The target is an HMA domain-containing protein from Lactobacillaceae, possibly a single domain of it: MNPATLLQPYLDKYHLTLDHPAHGRVVLTSPDWPTHPDLQTTVQHALARLAGVSQVTSDGPGHLTVRYDSTVLRRLNPLTLLAVERRISQAYRRAGV

Its binding site is largely helical and rich in leucine, with polar groups on the neighboring loops. The starting design is a three-helix minibinder of 63 residues: MEELAEKQAAELYKKMTPEEREVFLRMLAGELFPDDDSFAAYYIAFYAGVMIREYLEKKKKKQ

Predicted complex (target, then binder):
Amino acid sequence: MNPATLLQPYLDKYHLTLDHPAHGRVVLTSPDWPTHPDLQTTVQHALARLAGVSQVTSDGPGHLTVRYDSTVLRRLNPLTLLAVERRISQAYRRAGV
Amino acid sequence: MEELAEKQAAELYKKMTPEEREVFLRMLAGELFPDDDSFAAYYIAFYAGVMIREYLEKKKKKQ
Repeated sequence: MNPATLLQPYLDKYHLTLDHPAHGRVVLTSPDWPTHPDLQTTVQHALARLAGVSQVTSDGPGHLTVRYDSTVLRRLNPLTLLAVERRISQAYRRAGV
Repeated sequence: MEELAEKQAAELYKKMTPEEREVFLRMLAGELFPDDDSFAAYYIAFYAGVMIREYLEKKKKKQ
């Protein structure tokens, strides 16, 4: 199974198209965004806050270009997930115990 | 300091549906992506999808 096969049903559900034209740059498009500009703006602002993302630009209706640093985002490997799960469990114990 | 990316992933994980968590964990397996840049590209798209779902849920509650 390749990444596209895993994620394509998910992308289709939200009418998202991913184009990866260059290292450190992706283009997200959706046919829904031209008629729902508040949705496009919501996604743009959320992605701009993501660690490793340096810039998100709206180059036209239905298009977002995202520039990022892959060395930051690669830290989400299986060992990092284990650390994330431990932090979630610890927060629950402190709040609930 | 990888703390910000890890913190954001933990916060996102709390928001995920069981279906989204399954997709996310399979992405983290590492065997699917030929390099770190490919992983980052698809993670950005996945993150966008979670934000779209939250937006749509908020819109339904306003109706």

All structures and binding outcomes here are computed estimates, not measurements. Each trial alters the current lead, initially the starting design. Mutated residues are always the binder's, and the partners they touch are the target's.

What happens with phenylalanine in place of Ala9, which touches Leu76, tyrosine in place of Leu25, which grazes Leu81, and phenylalanine in place of Arg53, which rests on Tyr14? Predicted binding is weaker. Phe9 adds Leu81 and Val84, Tyr25 hydrogen-bonds to Glu85, and Phe53 keeps Tyr14. However, the binder's Phe39 loses Leu73 and Arg74, so the added bulk may disturb existing packing.

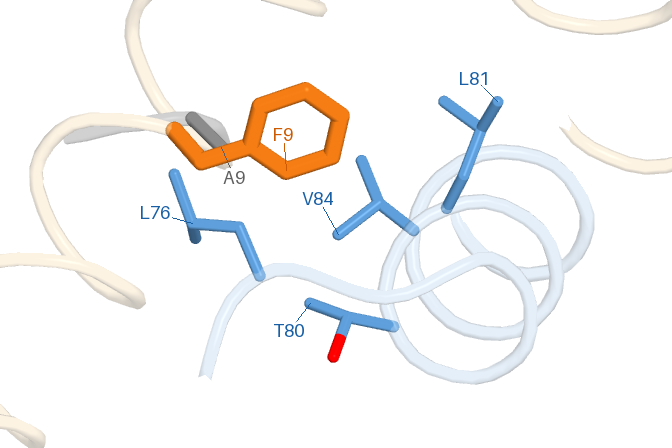
Phenylalanine (orange) in place of Ala9 (gray), with target Leu76, Leu81 and Val84 (blue). In every panel, a dashed line is a polar contact in that particular model; some don't hold up in repeat predictions, and the text doesn't count them.

How about phenylalanine in place of Leu4, beside Ala51, serine in place of Asp37, hydrogen-bonded to His20, Gly24 and Tyr68, and tyrosine in place of Ala45, against Leu18? Predicted binding is about the same, and the current lead stays. Serine preserves those hydrogen bonds, which may explain the tolerance. Tyr45 reaches Leu7, Leu11 and Leu28 without evident benefit.

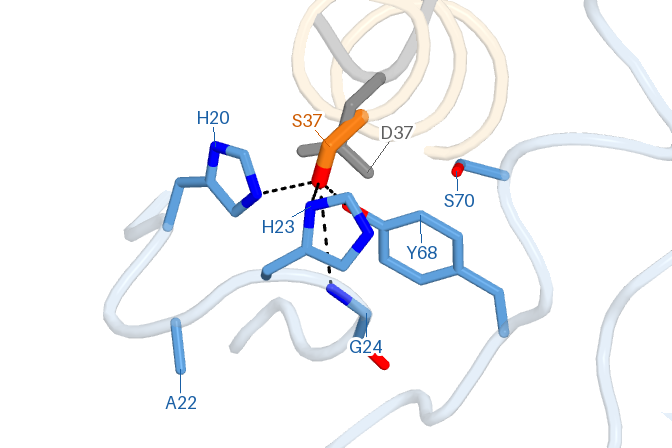
Serine in place of Asp37, with target His20, His23, Gly24 and Tyr68.

What follows from leucine in place of Tyr13, on Ile88, alanine in place of Tyr47, on Ala46 and Leu50, and lysine in place of Tyr55, hydrogen-bonded to Asp38? This is a poorer predicted binder. Leu13 shifts to Leu81 and Val84, Ala47 scarcely reaches the target, and Lys55 lacks the hydrogen bond. Removing these rings probably leaves hydrophobic surface uncovered.

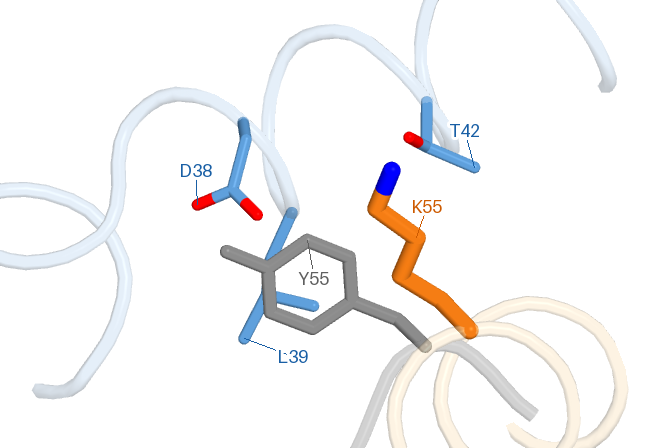
Lysine in place of Tyr55, with target Asp38, Leu39 and Thr42.

And tryptophan in place of Glu2, methionine in place of Arg26 and tryptophan in place of Ala41, where the old residues meet Arg75, Leu6 and His20 respectively? The prediction hardly moves, so none is kept. Trp41 hydrogen-bonds to Tyr68 and the Ala22 backbone, but the binder's Asp37 loses its bond to His20. Gains and losses may cancel.

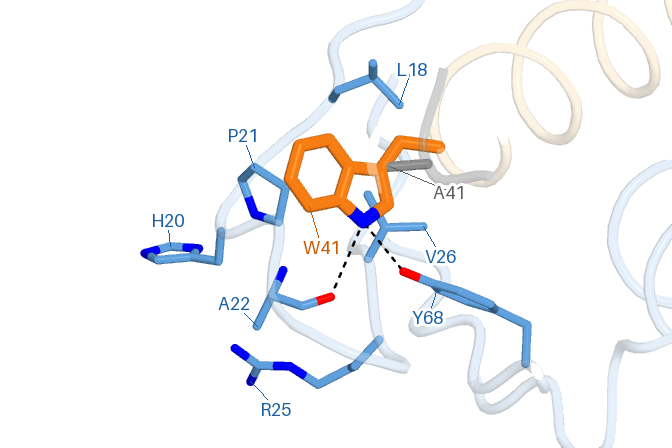
Tryptophan in place of Ala41, with target His20, Ala22 and Tyr68.

The binder's Leu32 touches the target's Met1, Pro3 and Leu6, Asp36 forms a salt bridge with Arg74, and Tyr43 lies against Leu50, Leu73 and Leu76. What of phenylalanine in place of Leu32, alanine in place of Asp36 and leucine in place of Tyr43? The design is predicted to bind worse. Phe32 keeps the same partners, but the salt bridge disappears and Leu43 only brushes the leucines. Either loss could matter.

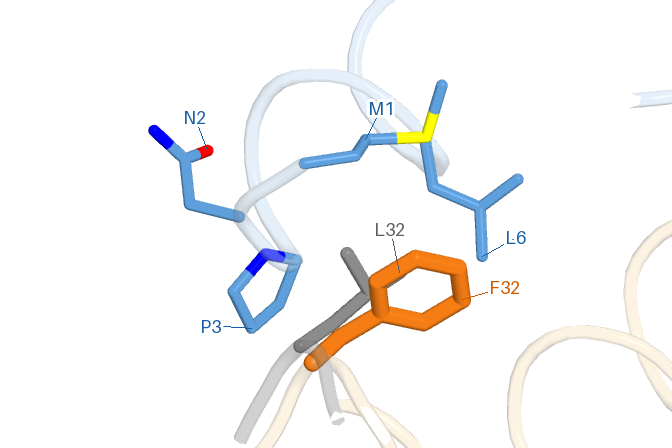
Phenylalanine in place of Leu32, with target Met1, Pro3 and Leu6.

Suppose we put alanine in place of Phe39, which covers Leu73, Arg74 and Leu76, arginine in place of Tyr43, among its leucines, and arginine in place of Tyr55, at Asp38? Predicted binding is far weaker. Ala39 loses contact, although Arg43 bonds to the Arg74 backbone and Arg55 forms a salt bridge with Asp38. These polar links apparently cannot replace aromatic packing on a greasy surface.

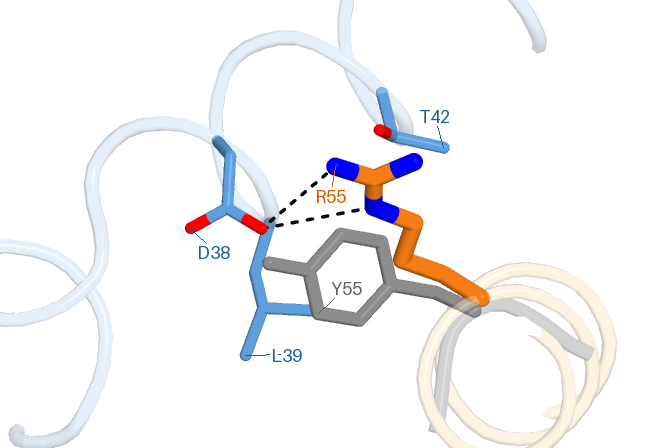
Arginine in place of Tyr55, with target Asp38, Leu39 and Thr42.

What would you expect from arginine in place of Glu19, which grazes Lys13, tyrosine in place of Phe33, on Pro3, and alanine in place of Arg53, on Tyr14? The result is a poorer predicted binder. Arg19 has no lasting partner, while Tyr33 and Ala53 keep theirs. The contacts offer no clear explanation.

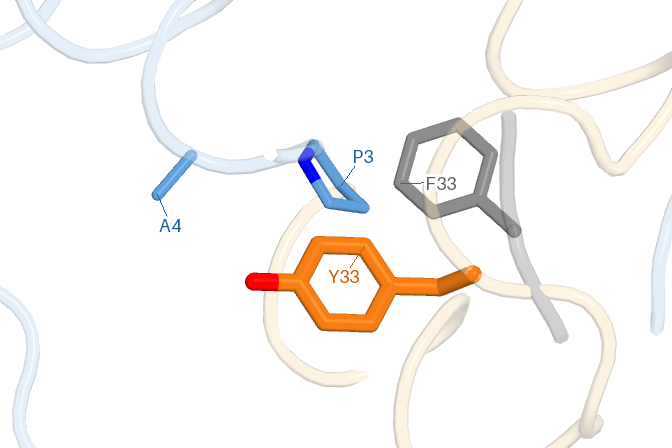
Tyrosine in place of Phe33, with target Pro3 and Ala4.

How does the design fare with tryptophan in place of Gln8, hydrogen-bonded to the backbone of Arg49 and Ala51, leucine in place of Arg26, on Leu6, and isoleucine in place of Phe39, over Leu73, Arg74 and Leu76? It is predicted to bind worse. Trp8 packs against Leu50, Ala51 and Leu76 without those bonds, and Ile39 moves to Pro78. Losing the amide or the phenyl ring may be responsible.

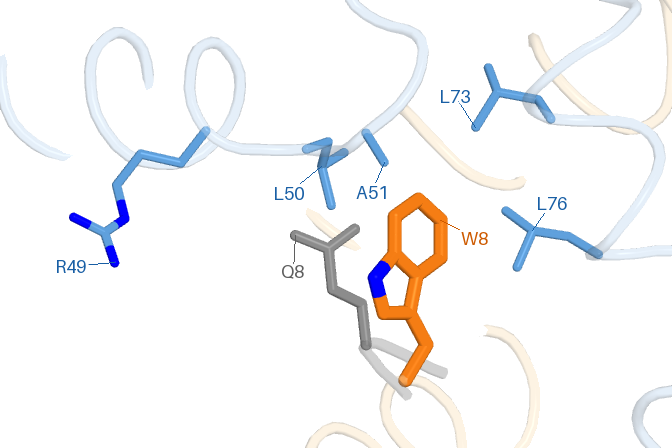
Tryptophan in place of Gln8, with target Arg49, Leu50 and Ala51.

What about isoleucine in place of Ala5 and of Lys14, both only skimming the target, with valine in place of Ile52, nestled among Tyr14, Leu16, Leu39 and Val43? Predicted binding is essentially unchanged, and the current lead stands. Ile5 settles on Val72, Arg75 and Leu76 while the shorter Val52 loses Val43, perhaps an even trade.

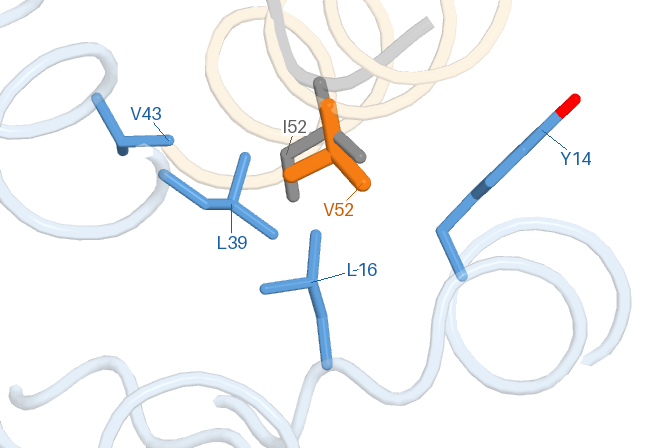
Valine in place of Ile52, with target Tyr14, Leu16, Leu39 and Val43.

Where do we land with tryptophan in place of Ala5, near Leu76, leucine in place of Asp36, paired with Arg74, and phenylalanine in place of Ala40, on Tyr68, Ser70 and Leu73? Predicted binding stays level, and nothing carries forward. Trp5 reaches Val84 and Phe40 adds Gly52 and Val53, possibly offsetting the salt bridge that Leu36 cannot make.

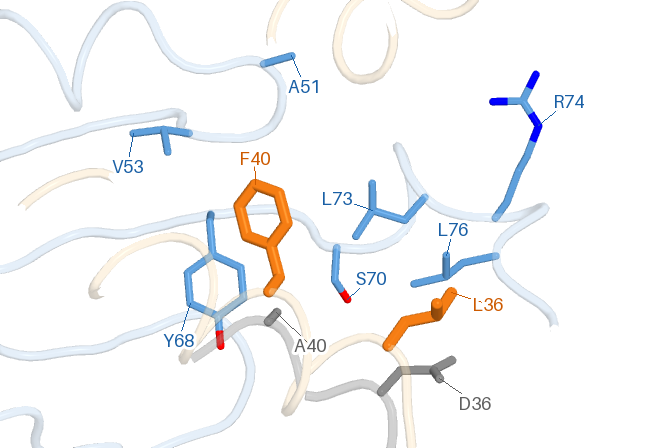
Phenylalanine in place of Ala40 and leucine in place of Asp36, with target Val53, Tyr68 and Arg74.

What comes of serine in place of the binder's Met1, which has no stable partner, alanine in place of Lys14, grazing Ile88, and tyrosine in place of Phe39, on Leu73, Arg74 and Leu76? Predicted binding is stronger, and this becomes the current lead. Ser1 brushes Ala51 and Val72, Ala14 meets Glu85, and Tyr39 lies along Leu73, Arg74 and Arg75. A ring with a hydroxyl may suit this partly charged loop, though the trial isolates no single mutation.

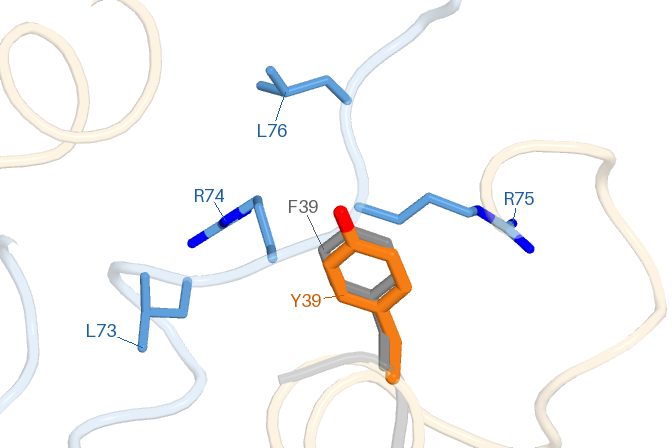
Tyrosine in place of Phe39, with target Leu73, Arg74, Arg75 and Leu76.

Now, what of isoleucine in place of Tyr13, currently on Leu81, Leu82 and Glu85, tyrosine in place of Glu31, grazing Arg75, and glutamate in place of Asp36, on Arg74? The variant is a poorer predicted binder. Tyr31 hardly engages, Glu36 keeps Arg74, and Ile13 exchanges the leucines for Val84 and Ile88. As with leucine earlier, an aliphatic chain may fit position 13 less well than a ring.

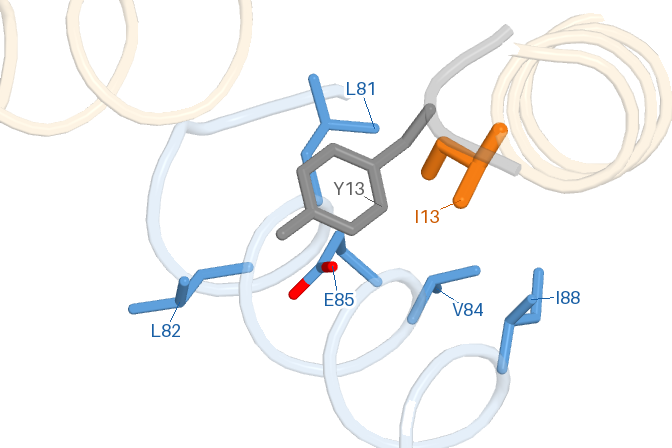
Isoleucine in place of Tyr13, with target Leu81, Leu82, Val84, Glu85 and Ile88.

How about asparagine in place of Ala14, on Glu85, with isoleucine in place of Arg26 and methionine in place of Leu32, both touching the target's Met1 and Leu6? Predicted binding is similar, so the current lead remains. Asn14 hydrogen-bonds to Glu85 and Ser89, while the other two release Met1, perhaps balancing the gain.

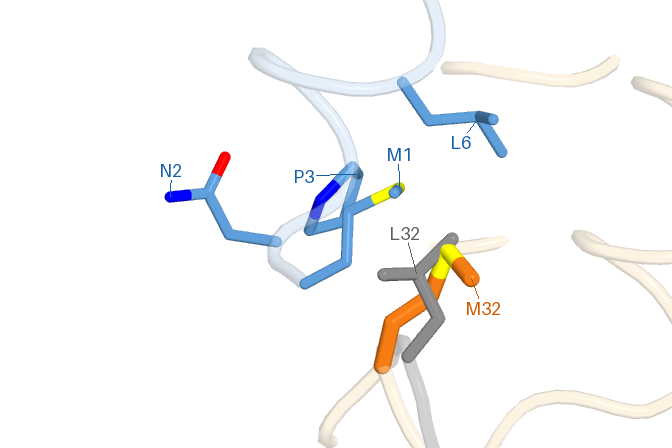
Methionine in place of Leu32, with target Met1, Pro3 and Leu6.

What if asparagine in place of Ala14, at Glu85, comes with phenylalanine in place of Glu20, hydrogen-bonded to Tyr10, and leucine in place of Phe24, on Leu81? This combination is predicted to bind far worse. Asn14 now lacks a partner, Phe20 touches Tyr10 without the bond, and Leu24 leaves Leu81. Since Asn14 is tolerated in the previous trial, the other mutations are likelier causes.

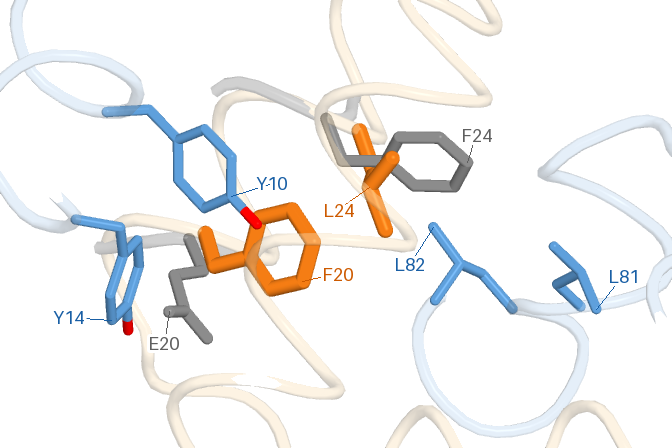
Phenylalanine in place of Glu20 and leucine in place of Phe24, with target Tyr10 and Leu81.

And glycine in place of Leu32, on the target's Met1, Pro3 and Leu6, methionine in place of Gly49, whose backbone bonds to Tyr10, and glutamate in place of Met51, on Ala46? Predicted binding is weaker. Met49 reaches Tyr10 and Tyr14, but Gly32 gives up most of its packing and Glu51 sets a charge against nonpolar Ala46, both plausible costs.

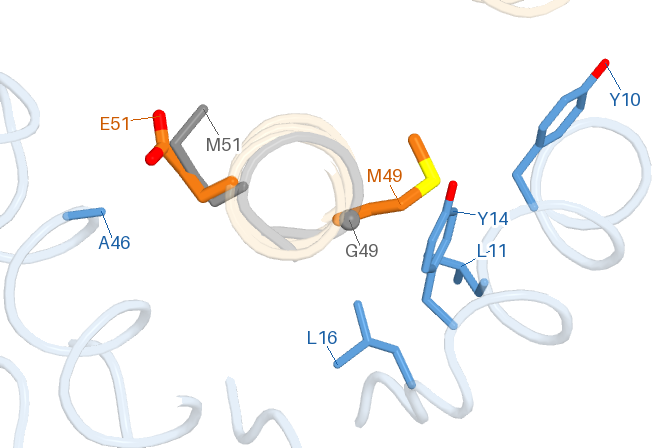
Methionine in place of Gly49 and glutamate in place of Met51, with target Tyr10, Tyr14 and Ala46.

What results from valine in place of Glu11, skimming Ile88 and Tyr92, tyrosine in place of Glu20, bonded to Tyr10, and glutamate in place of Asp37, bonded to His20, Gly24 and Tyr68? We get a far poorer predicted binder. Val11 makes no lasting contact, and Glu37 adds bonds to His23 and Ser70 but loses its backbone bond to Tyr68. Tyr20, like Phe20, lacks the Tyr10 hydrogen bond, suggesting that it matters.

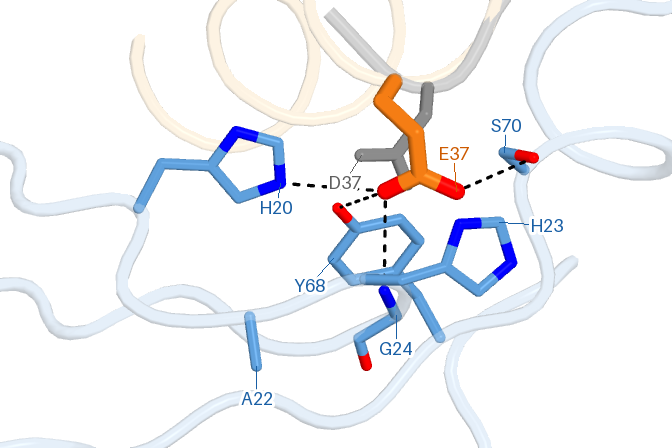
Glutamate in place of Asp37, with target His20, His23, Tyr68 and Ser70.

What is your guess for leucine in place of Ser1, grazing Ala51 and Val72, aspartate in place of Gly30, whose backbone bonds to Arg75, and valine in place of Ala40, on Tyr68 and Ser70? Predicted binding is much weaker. Leu1 meets Val72, Asp30 loses Arg75, and Val40 gains Leu73 as the binder's Tyr39 and Tyr43 lose it. Size alone seems an unlikely cause, given the earlier tolerance of Phe40, but valine's branching or the loss of glycine's flexibility may contribute.

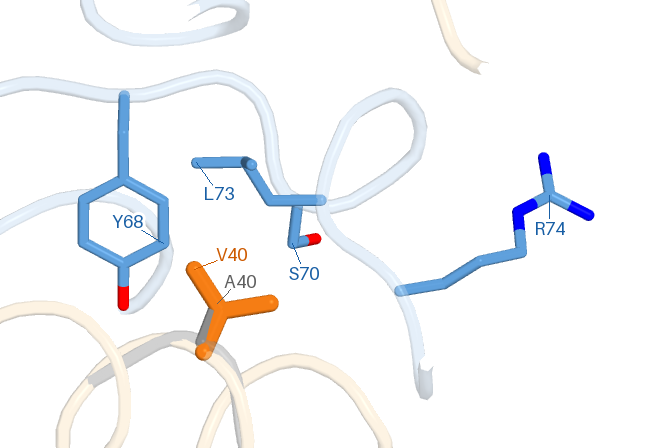
Valine in place of Ala40, with target Tyr68, Ser70 and Leu73.

What happens with isoleucine in place of Val23, on Leu6, alanine in place of Gly49, backbone-bonded to Tyr10, and glutamate in place of Lys59, which has no regular partner? The design is predicted to bind better and becomes the current lead. Ile23 spans Leu6, Leu7 and Tyr10, Ala49 rests against Tyr10, and Glu59 stays free. Small nonpolar additions may fill space around Tyr10, although a charge effect cannot be excluded.

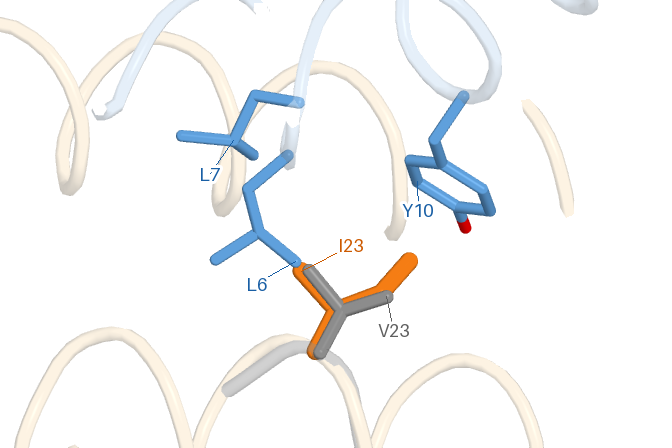
Isoleucine in place of Val23, with target Leu6, Leu7 and Tyr10.

That design is the best overall. It carries Ser1, Ala14, Ile23, Tyr39, Ala49 and Glu59, its modelled interface is confident, and it is predicted to bind far better than the start: SEELAEKQAAELYAKMTPEEREIFLRMLAGELFPDDDSYAAYYIAFYAAVMIREYLEKEKKKQ

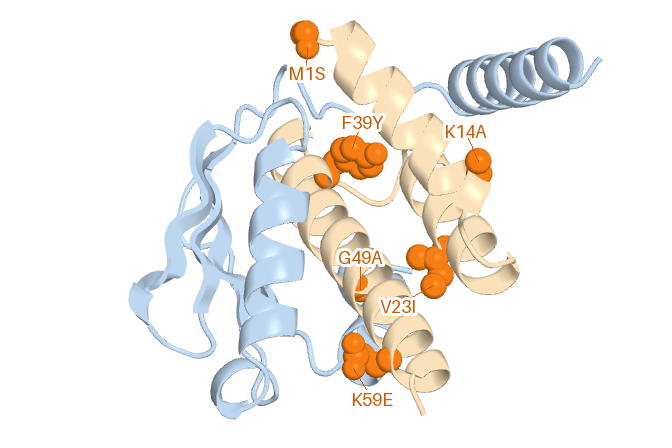
The final complex, with the target pale blue, the binder pale orange and side chains that differ from the start as orange spheres.

So what does this target want? The predictions favor a third helix that lays aromatic and aliphatic side chains across the target's leucines: Tyr39 and Tyr43 at Leu73, Tyr42 at Leu7 and Leu18, Tyr47 at Leu50, and Ile52 and Tyr55 at Leu39. Elsewhere on the binder, they favor rings at positions 13 and 24, a flexible hydrophobic chain at 32, and modest nonpolar groups at 23 and 49 around the target's Tyr10. They also favor keeping the binder's hydrogen bonds: Gln8 to the target backbone, Glu20 to Tyr10, Gly30 to Arg75, and a short polar residue at 37 to His20 and Tyr68.

Because the mutations come in groups, each preference is an inference. Together, the predictions argue against removing interface rings, putting charges on nonpolar patches, and trading hydrogen bonds for bulk.